# Exploring a minibinder for a Campylobacter conserved domain protein

The starting design is a 78-residue, three-helix minibinder modelled against a conserved domain protein from Campylobacter, whose sequence here may represent just one domain.

Target: MRKILILTLICTTLFGKININDASRYELMTLGKISAGQADMLINFRKNREITDVTDLRVITGFEKYDTEILEKNFDFSPKAVQEIPKKT

Starting binder: SPAARMFKGIMVSHVERAEDKLQKIANAEDDPSMKRLLESMISLLSKFANKIMSMSVKEVIRELASVLRKIVKLMASN

Folding the sequences together gives this model.
Amino acid sequence: MRKILILTLICTTLFGKININDASRYELMTLGKISAGQADMLINFRKNREITDVTDLRVITGFEKYDTEILEKNFDFSPKAVQEIPKKT
Amino acid sequence: SPAARMFKGIMVSHVERAEDKLQKIANAEDDPSMKRLLESMISLLSKFANKIMSMSVKEVIRELASVLRKIVKLMASN
């Protein structure tokens, strides 16, 4: 049982999409084809408000002309609360 | 080529995320044989990640399959 769950975790991590709210600066720049400045703006935005839909990108400075489909194609936008068990303080 | 470098860099990123998730499980694991199994998997993934940039894309794909087979074999034998 547990070994199957571990193998599933490995496979989903290797082949699945990274959550947009977990993506590193490098992953955002490389997969999203955005600048360091755009990545920094996105990271700052998500500190204050979780990105749960591609339309959230439209209010981020620097994304006014950005083709949001690139990020939508390459990242998971599902809310993290749905994907993870909340940690206790 | 730029496309090949990008693919390999993203592969490294995914492999390192898998290593990190396994390390967190291993750090919390009380069963010594399960902890040892997890650490063996992490070692296989780390060695693969360290080689990715020196391999062609074809070699990366082949080596990924080999590493996954080794992981499955480790799990079946432990």

The binder's first helix runs along target Leu9, Ile10, Thr13 and Leu14 and reaches the acidic target residues Asp22 and Glu27. Its second and third helices meet target Lys3, Ile6, Leu7 and Phe15. All structures and binding effects here are computed from a predicted complex, not measured.

Each design alters the baseline, the best binder so far, and changes carry forward only where stated. Residues belong to the binder unless marked as the target's.

## Design 1: p.Leu22Lys

Q: Does p.Leu22Lys weaken the predicted interaction?

A: Yes, greatly. Leu22 in the first helix rests against target Ile10, and with lysine the binder cannot be placed reliably. A charge is probably unwelcome at this hydrophobic contact.

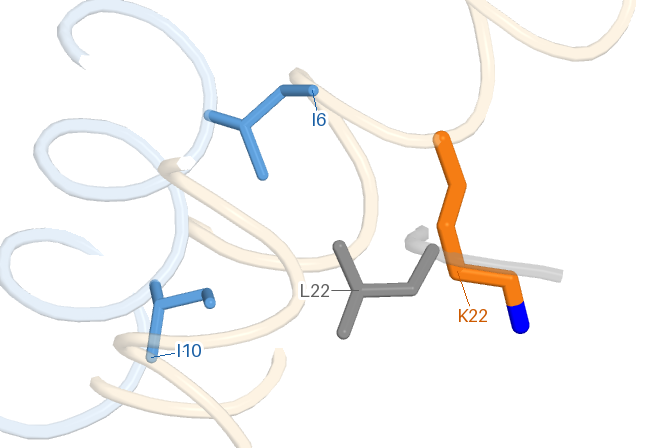
The p.Leu22Lys variant is laid onto the baseline pose, with the old side chain gray, the new one orange, and target Ile6 and Ile10 blue. These views use one predicted model apiece and draw its polar contacts as dashes; the text goes by what most predictions agree on, which may be fewer bonds.

## Design 2: p.Arg17Phe/p.Leu22Asn/p.Leu37Ala

Q: Is this variant predicted to bind more strongly than the baseline, or more weakly?

A: Far more weakly. In the baseline, Arg17 forms a salt bridge with target Glu27, Leu22 meets target Ile10, and Leu37 meets target Lys3. The variant has no dependable pose, and no single change can be blamed.

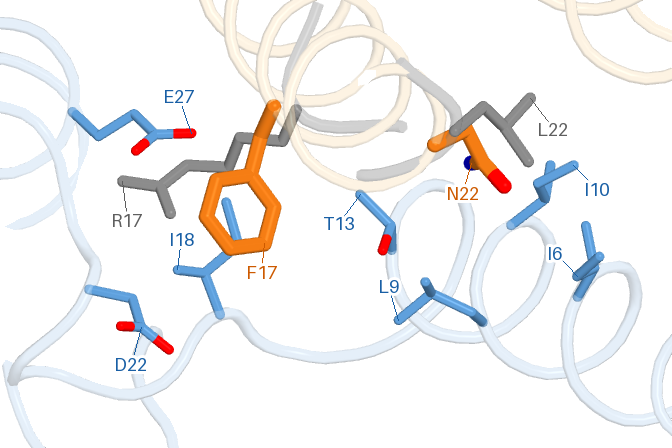
Changes p.Arg17Phe/p.Leu22Asn appear with target Ile10, Asp22 and Glu27.

## Design 3: p.Glu29Gln

Q: What does p.Glu29Gln do to predicted affinity?

A: It leaves it about the same. This loop residue trades a salt bridge with target Arg2 for a hydrogen bond, suggesting that a neutral polar partner suffices.

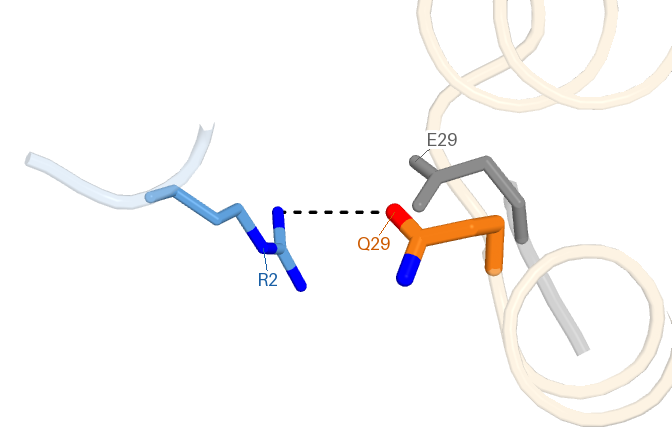
Change p.Glu29Gln appears with target Arg2.

## Design 4: p.Leu68Asn

Q: Does p.Leu68Asn weaken the modelled interaction?

A: Yes, severely. Leu68 in the third helix lies against target Phe15, whereas polar asparagine finds no lasting contact. His14 also loses its hydrogen bonds to the backbone of target Thr13 and Leu14, gaining one to target Gly16, so the disturbance appears to spread.

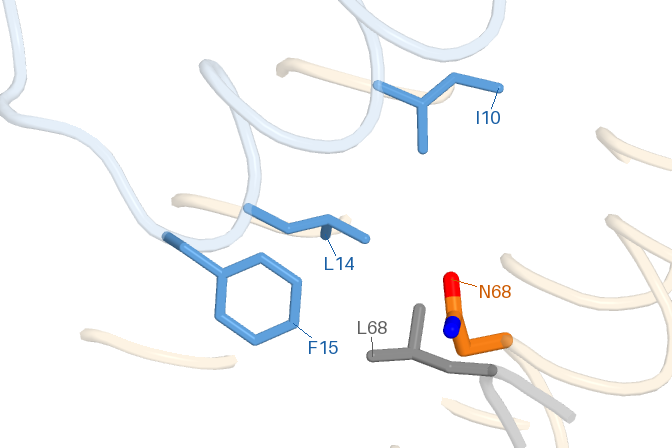
Change p.Leu68Asn is shown with target Ile10, Leu14 and Phe15.

## Design 5: p.Ser13Tyr/p.Ala18Asp/p.Met75Phe

Q: Which is expected of this variant, stronger or weaker binding?

A: Much weaker binding. Beforehand, Ser13 hydrogen-bonds to target Glu27, Ala18 sits against target Thr13, and Met75 spans target Lys3, Ile6 and Leu7. Afterward, the placement is uncertain. Added bulk or charge could be responsible, but the effects cannot be separated.

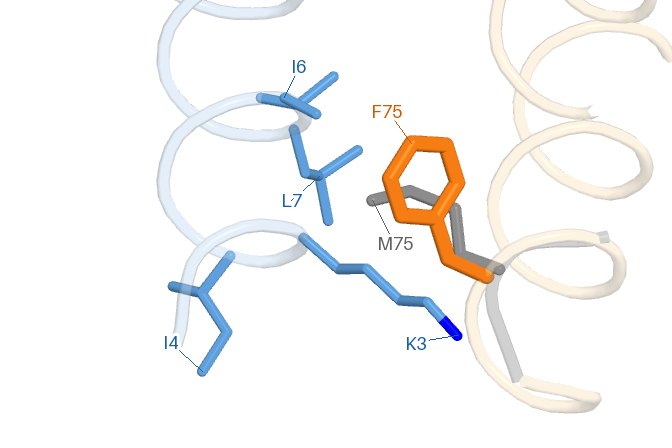
Change p.Met75Phe is overlaid on the baseline pose with target Lys3, Ile6 and Leu7.

## Design 6: p.Arg17Leu/p.Lys21Arg/p.Met34Leu

Q: What do these changes do to computed affinity?

A: They raise it, and all three enter the baseline. Leu17 gives up arginine's salt bridge to target Glu27 and nestles against target Thr13, Ile18 and Asp22. Arg21 keeps lysine's hydrogen bond to target Thr13 and adds a salt bridge to target Asp22. In the second helix, Leu34 only grazes the target, where methionine met target Lys3.

Nearby, Ser13 gains a hydrogen bond to target Ser24, and His14 one to target Glu27. The rearranged polar network plausibly helps, although no change earns the credit alone.

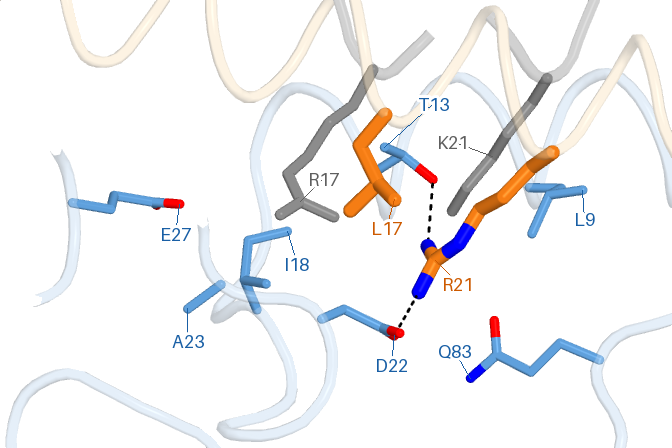
Changes p.Arg17Leu/p.Lys21Arg appear with target Thr13, Ile18, Asp22 and Glu27.

## Design 7: p.Gly9Asp

Q: Is p.Gly9Asp predicted to weaken the interaction?

A: Yes, greatly. Gly9 in the first helix hardly reaches target Tyr26, while aspartate presses against it. Holding a carboxylate against an aromatic ring may cost more in lost hydration than the contact returns.

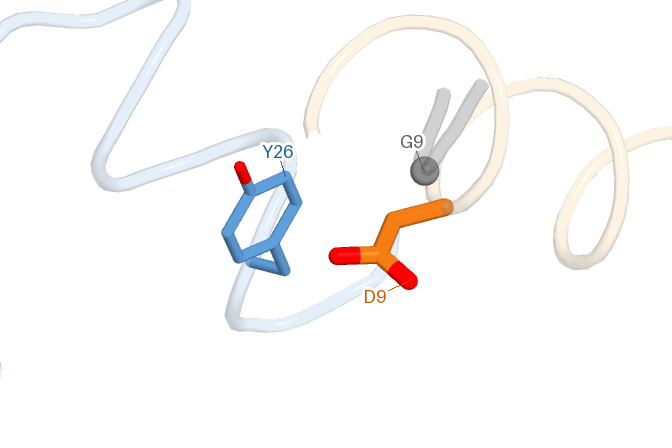
Change p.Gly9Asp is shown with target Tyr26.

## Design 8: p.Leu68Tyr

Q: Is p.Leu68Tyr modelled as a stronger binder or a weaker one?

A: A weaker one. Tyrosine keeps the contact with target Phe15 and adds target Ile10 and Cys11. However, Val72 leaves target Leu7, and His14 loses its hydrogen bond to the backbone of target Leu14. The larger ring may shift the surrounding fit.

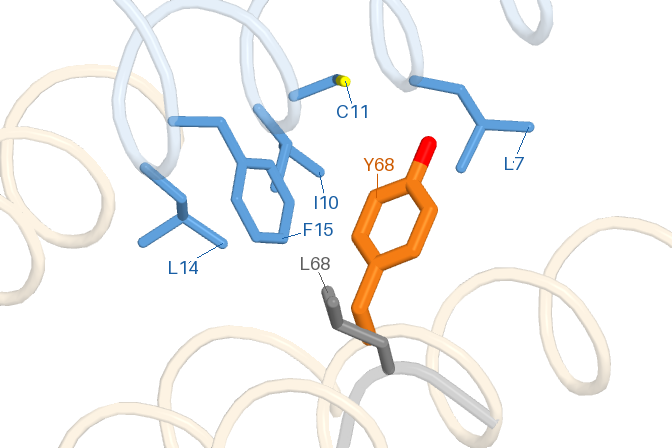
Change p.Leu68Tyr appears with target Ile10, Cys11 and Phe15.

## Design 9: p.Ser13Arg

Q: How does p.Ser13Arg affect predicted affinity?

A: It lowers it sharply. Serine hydrogen-bonds to target Ser24 and Glu27. Arginine instead reaches target Ile18 and Asp22 and forms a salt bridge with target Glu27. It seems to displace its neighbour His14, which gains a hydrogen bond to target Gly16 but loses those to target Thr13, Leu14 and Glu27.

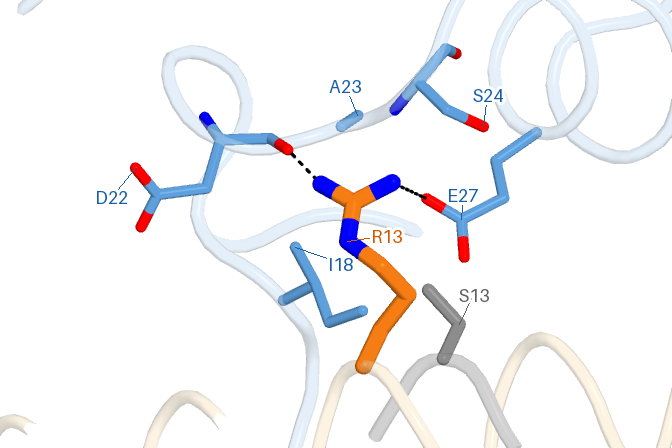
Change p.Ser13Arg is shown with target Ile18, Asp22, Ser24 and Glu27.

## Design 10: p.Arg21Asn/p.Ala28Glu/p.Met75Leu

Q: Do these changes weaken the computed interaction?

A: Yes, by a wide margin. Asn21 still touches target Leu9 but lacks arginine's bonds to target Thr13 and Asp22. Leu75 loses contact with target Ile6. Glu28, replacing an alanine that hardly meets the target, gains a salt bridge to target Lys87, which does not rescue the combination.

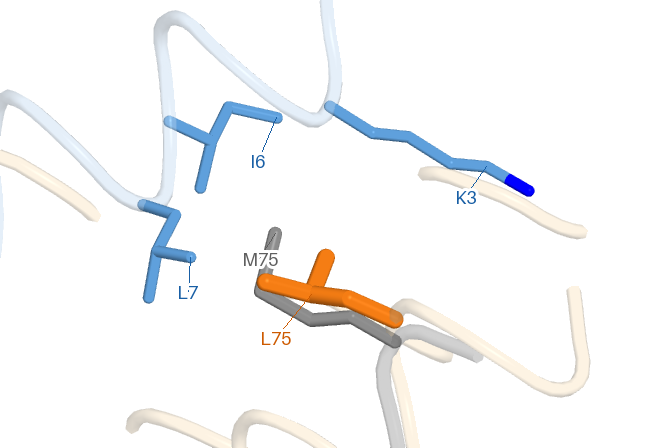
Change p.Met75Leu appears with target Lys3, Ile6 and Leu7.

## Design 11: p.Met75Leu

Q: Does p.Met75Leu alone give a stronger or a weaker predicted binder?

A: Neither; it is about equivalent. This third-helix leucine keeps methionine's packing against target Lys3 and Leu7, but loses target Ile6 and a backbone hydrogen bond with target Lys3. That tolerance points toward the other two changes as the trouble in design 10.

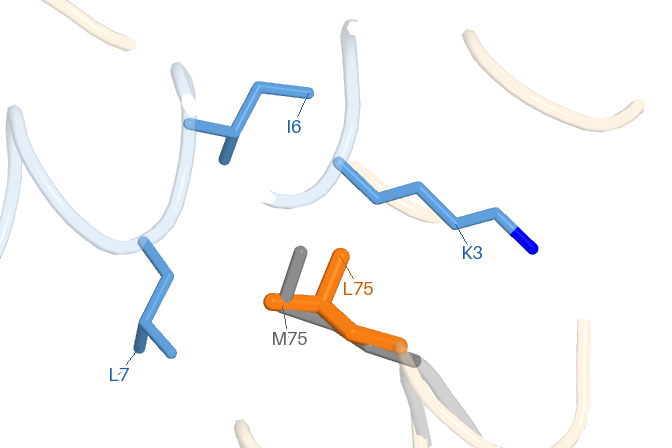
The single change p.Met75Leu is shown with target Lys3, Ile6 and Leu7.

## Design 12: p.Leu22Phe/p.Met41Glu/p.Ile71Ala

Q: What does this trio do to expected affinity?

A: It lowers it greatly. In the baseline, Leu22 meets target Ile10, Met41 meets target Ile6, and Ile71 skims target Leu7 and Ile10. The variant yields no trustworthy arrangement. Combining bulk, charge and a cavity may disrupt this hydrophobic patch or the binder's own fold.

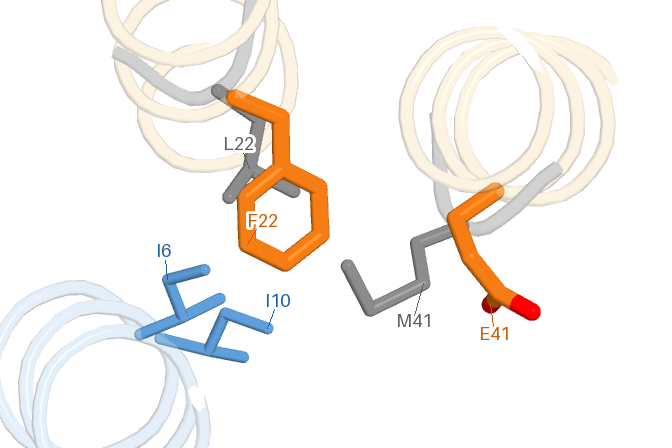
Changes p.Leu22Phe/p.Met41Glu are overlaid on the baseline pose with target Ile6 and Ile10.

## Design 13: p.Asp31Pro

Q: Does p.Asp31Pro weaken the predicted interaction?

A: No, it is essentially unaffected. Asp31 sits in a loop and only brushes target Arg2, while proline makes no consistent contact. There is apparently little to lose here.

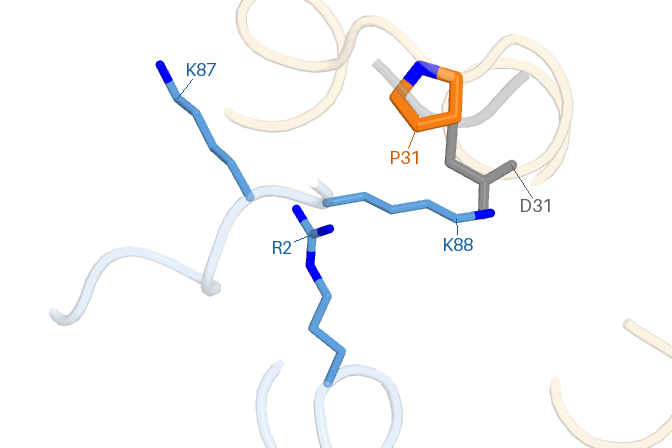
Change p.Asp31Pro appears with target Arg2, Lys87 and Lys88.

## Design 14: p.His14Asn/p.Ile25Tyr/p.Leu64Trp

Q: Is this variant expected to be a stronger binder or a weaker one?

A: A far weaker one. In the baseline, His14 bonds to the target backbone and target Glu27, Ile25 lightly touches target Leu9 and Ile85, and Leu64 rests on target Phe15. The variant's placement is too uncertain for contacts to explain the loss.

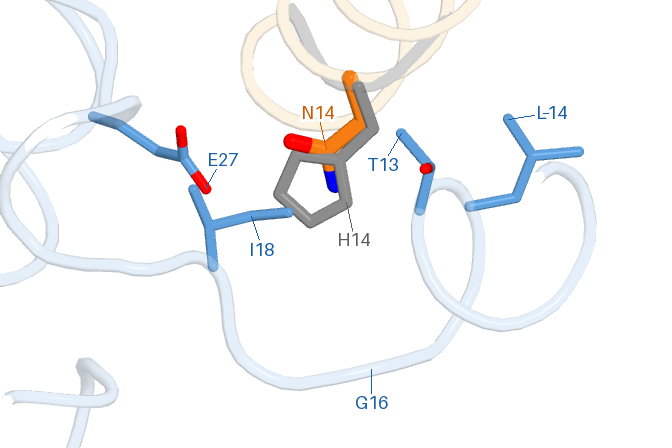
Change p.His14Asn is laid onto the baseline pose with target Thr13, Leu14 and Glu27.

## Design 15: p.His14Arg

Q: What does p.His14Arg do to modelled affinity?

A: It raises it, and the change joins the baseline. Like histidine, arginine lies against target Leu14 and Ile18. Its hydrogen bonds to the backbone now reach target Thr13 and Gly16, in place of target Thr13 and Leu14, and the hydrogen bond to target Glu27 becomes a salt bridge. A long side chain with a positive tip seems well suited to linking backbone carbonyls with a nearby acid.

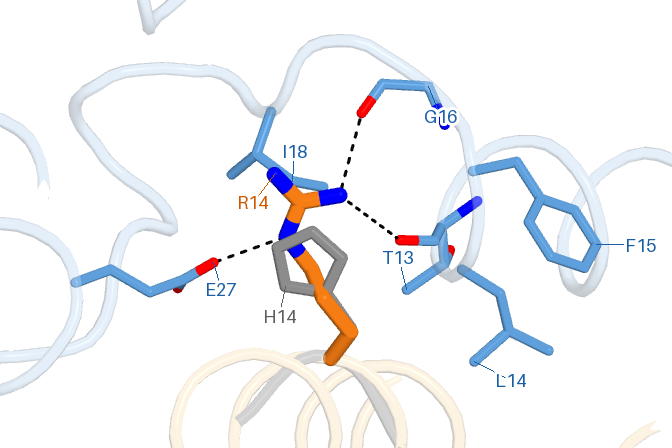
Change p.His14Arg is shown with target Thr13, Leu14, Gly16, Ile18 and Glu27.

## Design 16: p.Leu22Ala/p.Leu68Ile/p.Asn78Asp

Q: Do these changes weaken predicted binding?

A: Yes, they do. Ala22 scarcely reaches target Ile10, and Ile68 leaves target Phe15. At the chain's end, Asp78 swaps a backbone hydrogen bond with target Lys3 for a salt bridge. The lost leucine packing may outweigh the gains, though neither position is tested alone here.

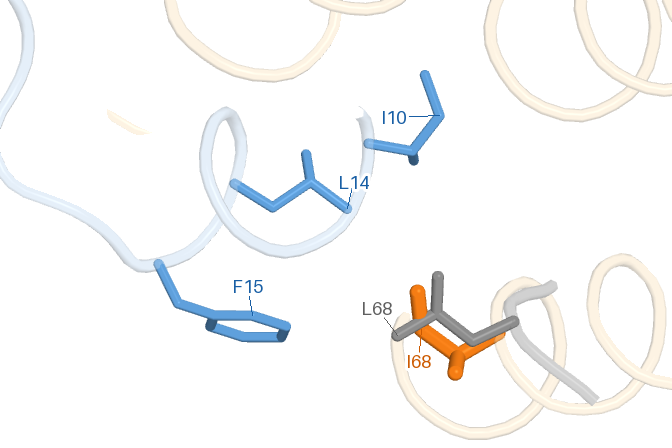
Change p.Leu68Ile appears with target Ile10, Leu14 and Phe15.

## Design 17: p.Ile10Tyr

Q: Which better describes p.Ile10Tyr, a stronger or a weaker predicted binder?

A: A much weaker one. The binder's Ile10, in the first helix, fits against target Tyr26 and Leu31. With tyrosine no convincing pose emerges, perhaps because the ring is too large for that space.

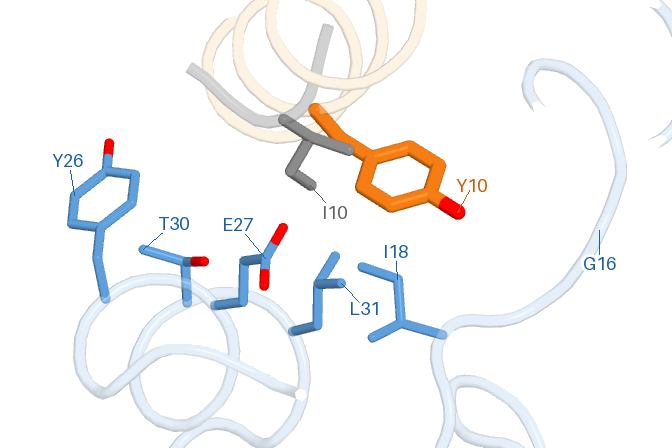
Change p.Ile10Tyr is shown with target Tyr26, Thr30 and Leu31.

## Design 18: p.Ser13Asp

Q: How does p.Ser13Asp affect computed affinity?

A: It lowers it steeply. Aspartate keeps the hydrogen bond to target Ser24 but loses serine's contact with target Glu27, possibly through charge repulsion. Since arginine also fares badly here, the position appears to prefer a small, neutral side chain.

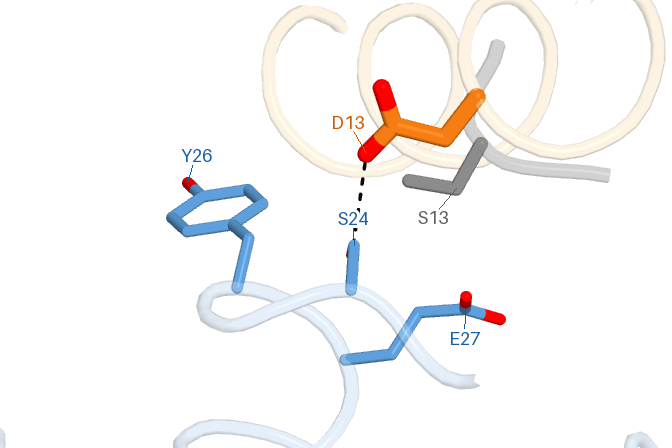
Change p.Ser13Asp appears with target Ser24, Tyr26 and Glu27.

## Design 19: p.Arg21Asn

Q: Does p.Arg21Asn alone weaken the modelled interaction?

A: Yes, greatly. Asparagine stays against target Leu9 but loses the hydrogen bond to target Thr13 and the salt bridge to target Asp22. Arg14 also loses its bond to the backbone of target Thr13. Length and positive charge probably both matter, which could also account for design 10.

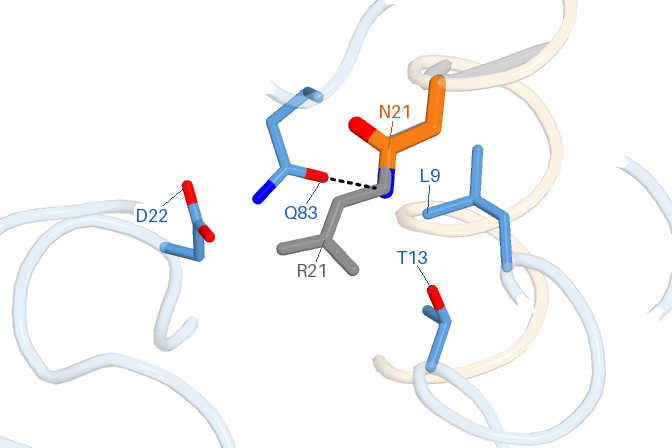
Change p.Arg21Asn is shown with target Leu9, Thr13 and Asp22.

## The final binder and what the target wants

The best is design 15, carrying p.His14Arg/p.Arg17Leu/p.Lys21Arg/p.Met34Leu. It is predicted to bind far better than the start, with a confidently modelled interface.

Final binder: SPAARMFKGIMVSRVELAEDRLQKIANAEDDPSLKRLLESMISLLSKFANKIMSMSVKEVIRELASVLRKIVKLMASN

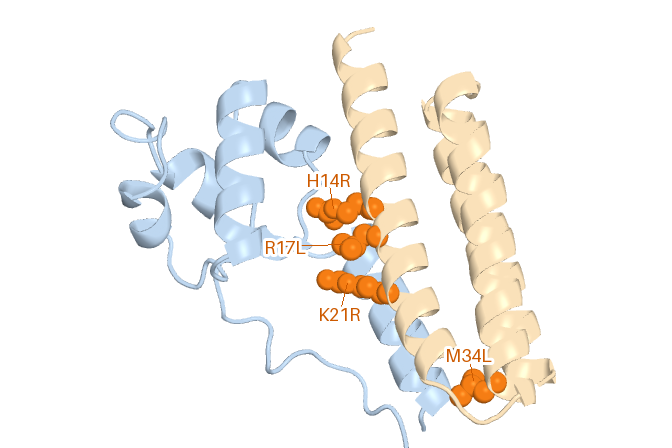
The final complex shows the target in pale blue and the binder in pale orange, with side chains that differ from the start as orange spheres.

The predictions favor long, positive side chains at binder positions 14 and 21, where they pair with target Glu27 and Asp22 and hydrogen-bond to target Thr13. Beside them, a small, neutral serine suits position 13. Leucine fits at 17, though its own contribution is not isolated.

They also favor medium-sized aliphatic side chains on the hydrophobic surface: binder Ile10 against target Tyr26 and Leu31, binder Leu22 against target Ile10, and binder Leu68 against target Phe15. Glutamine at 29, proline at 31 and leucine at 75 are tolerated without clear benefit.

The predictions argue against charge at 13 or 22, aspartate at 9, a short neutral residue at 21, a small polar one at 68, and bulky rings at 10 or 68. They give little reason to add a contact that disturbs its neighbours.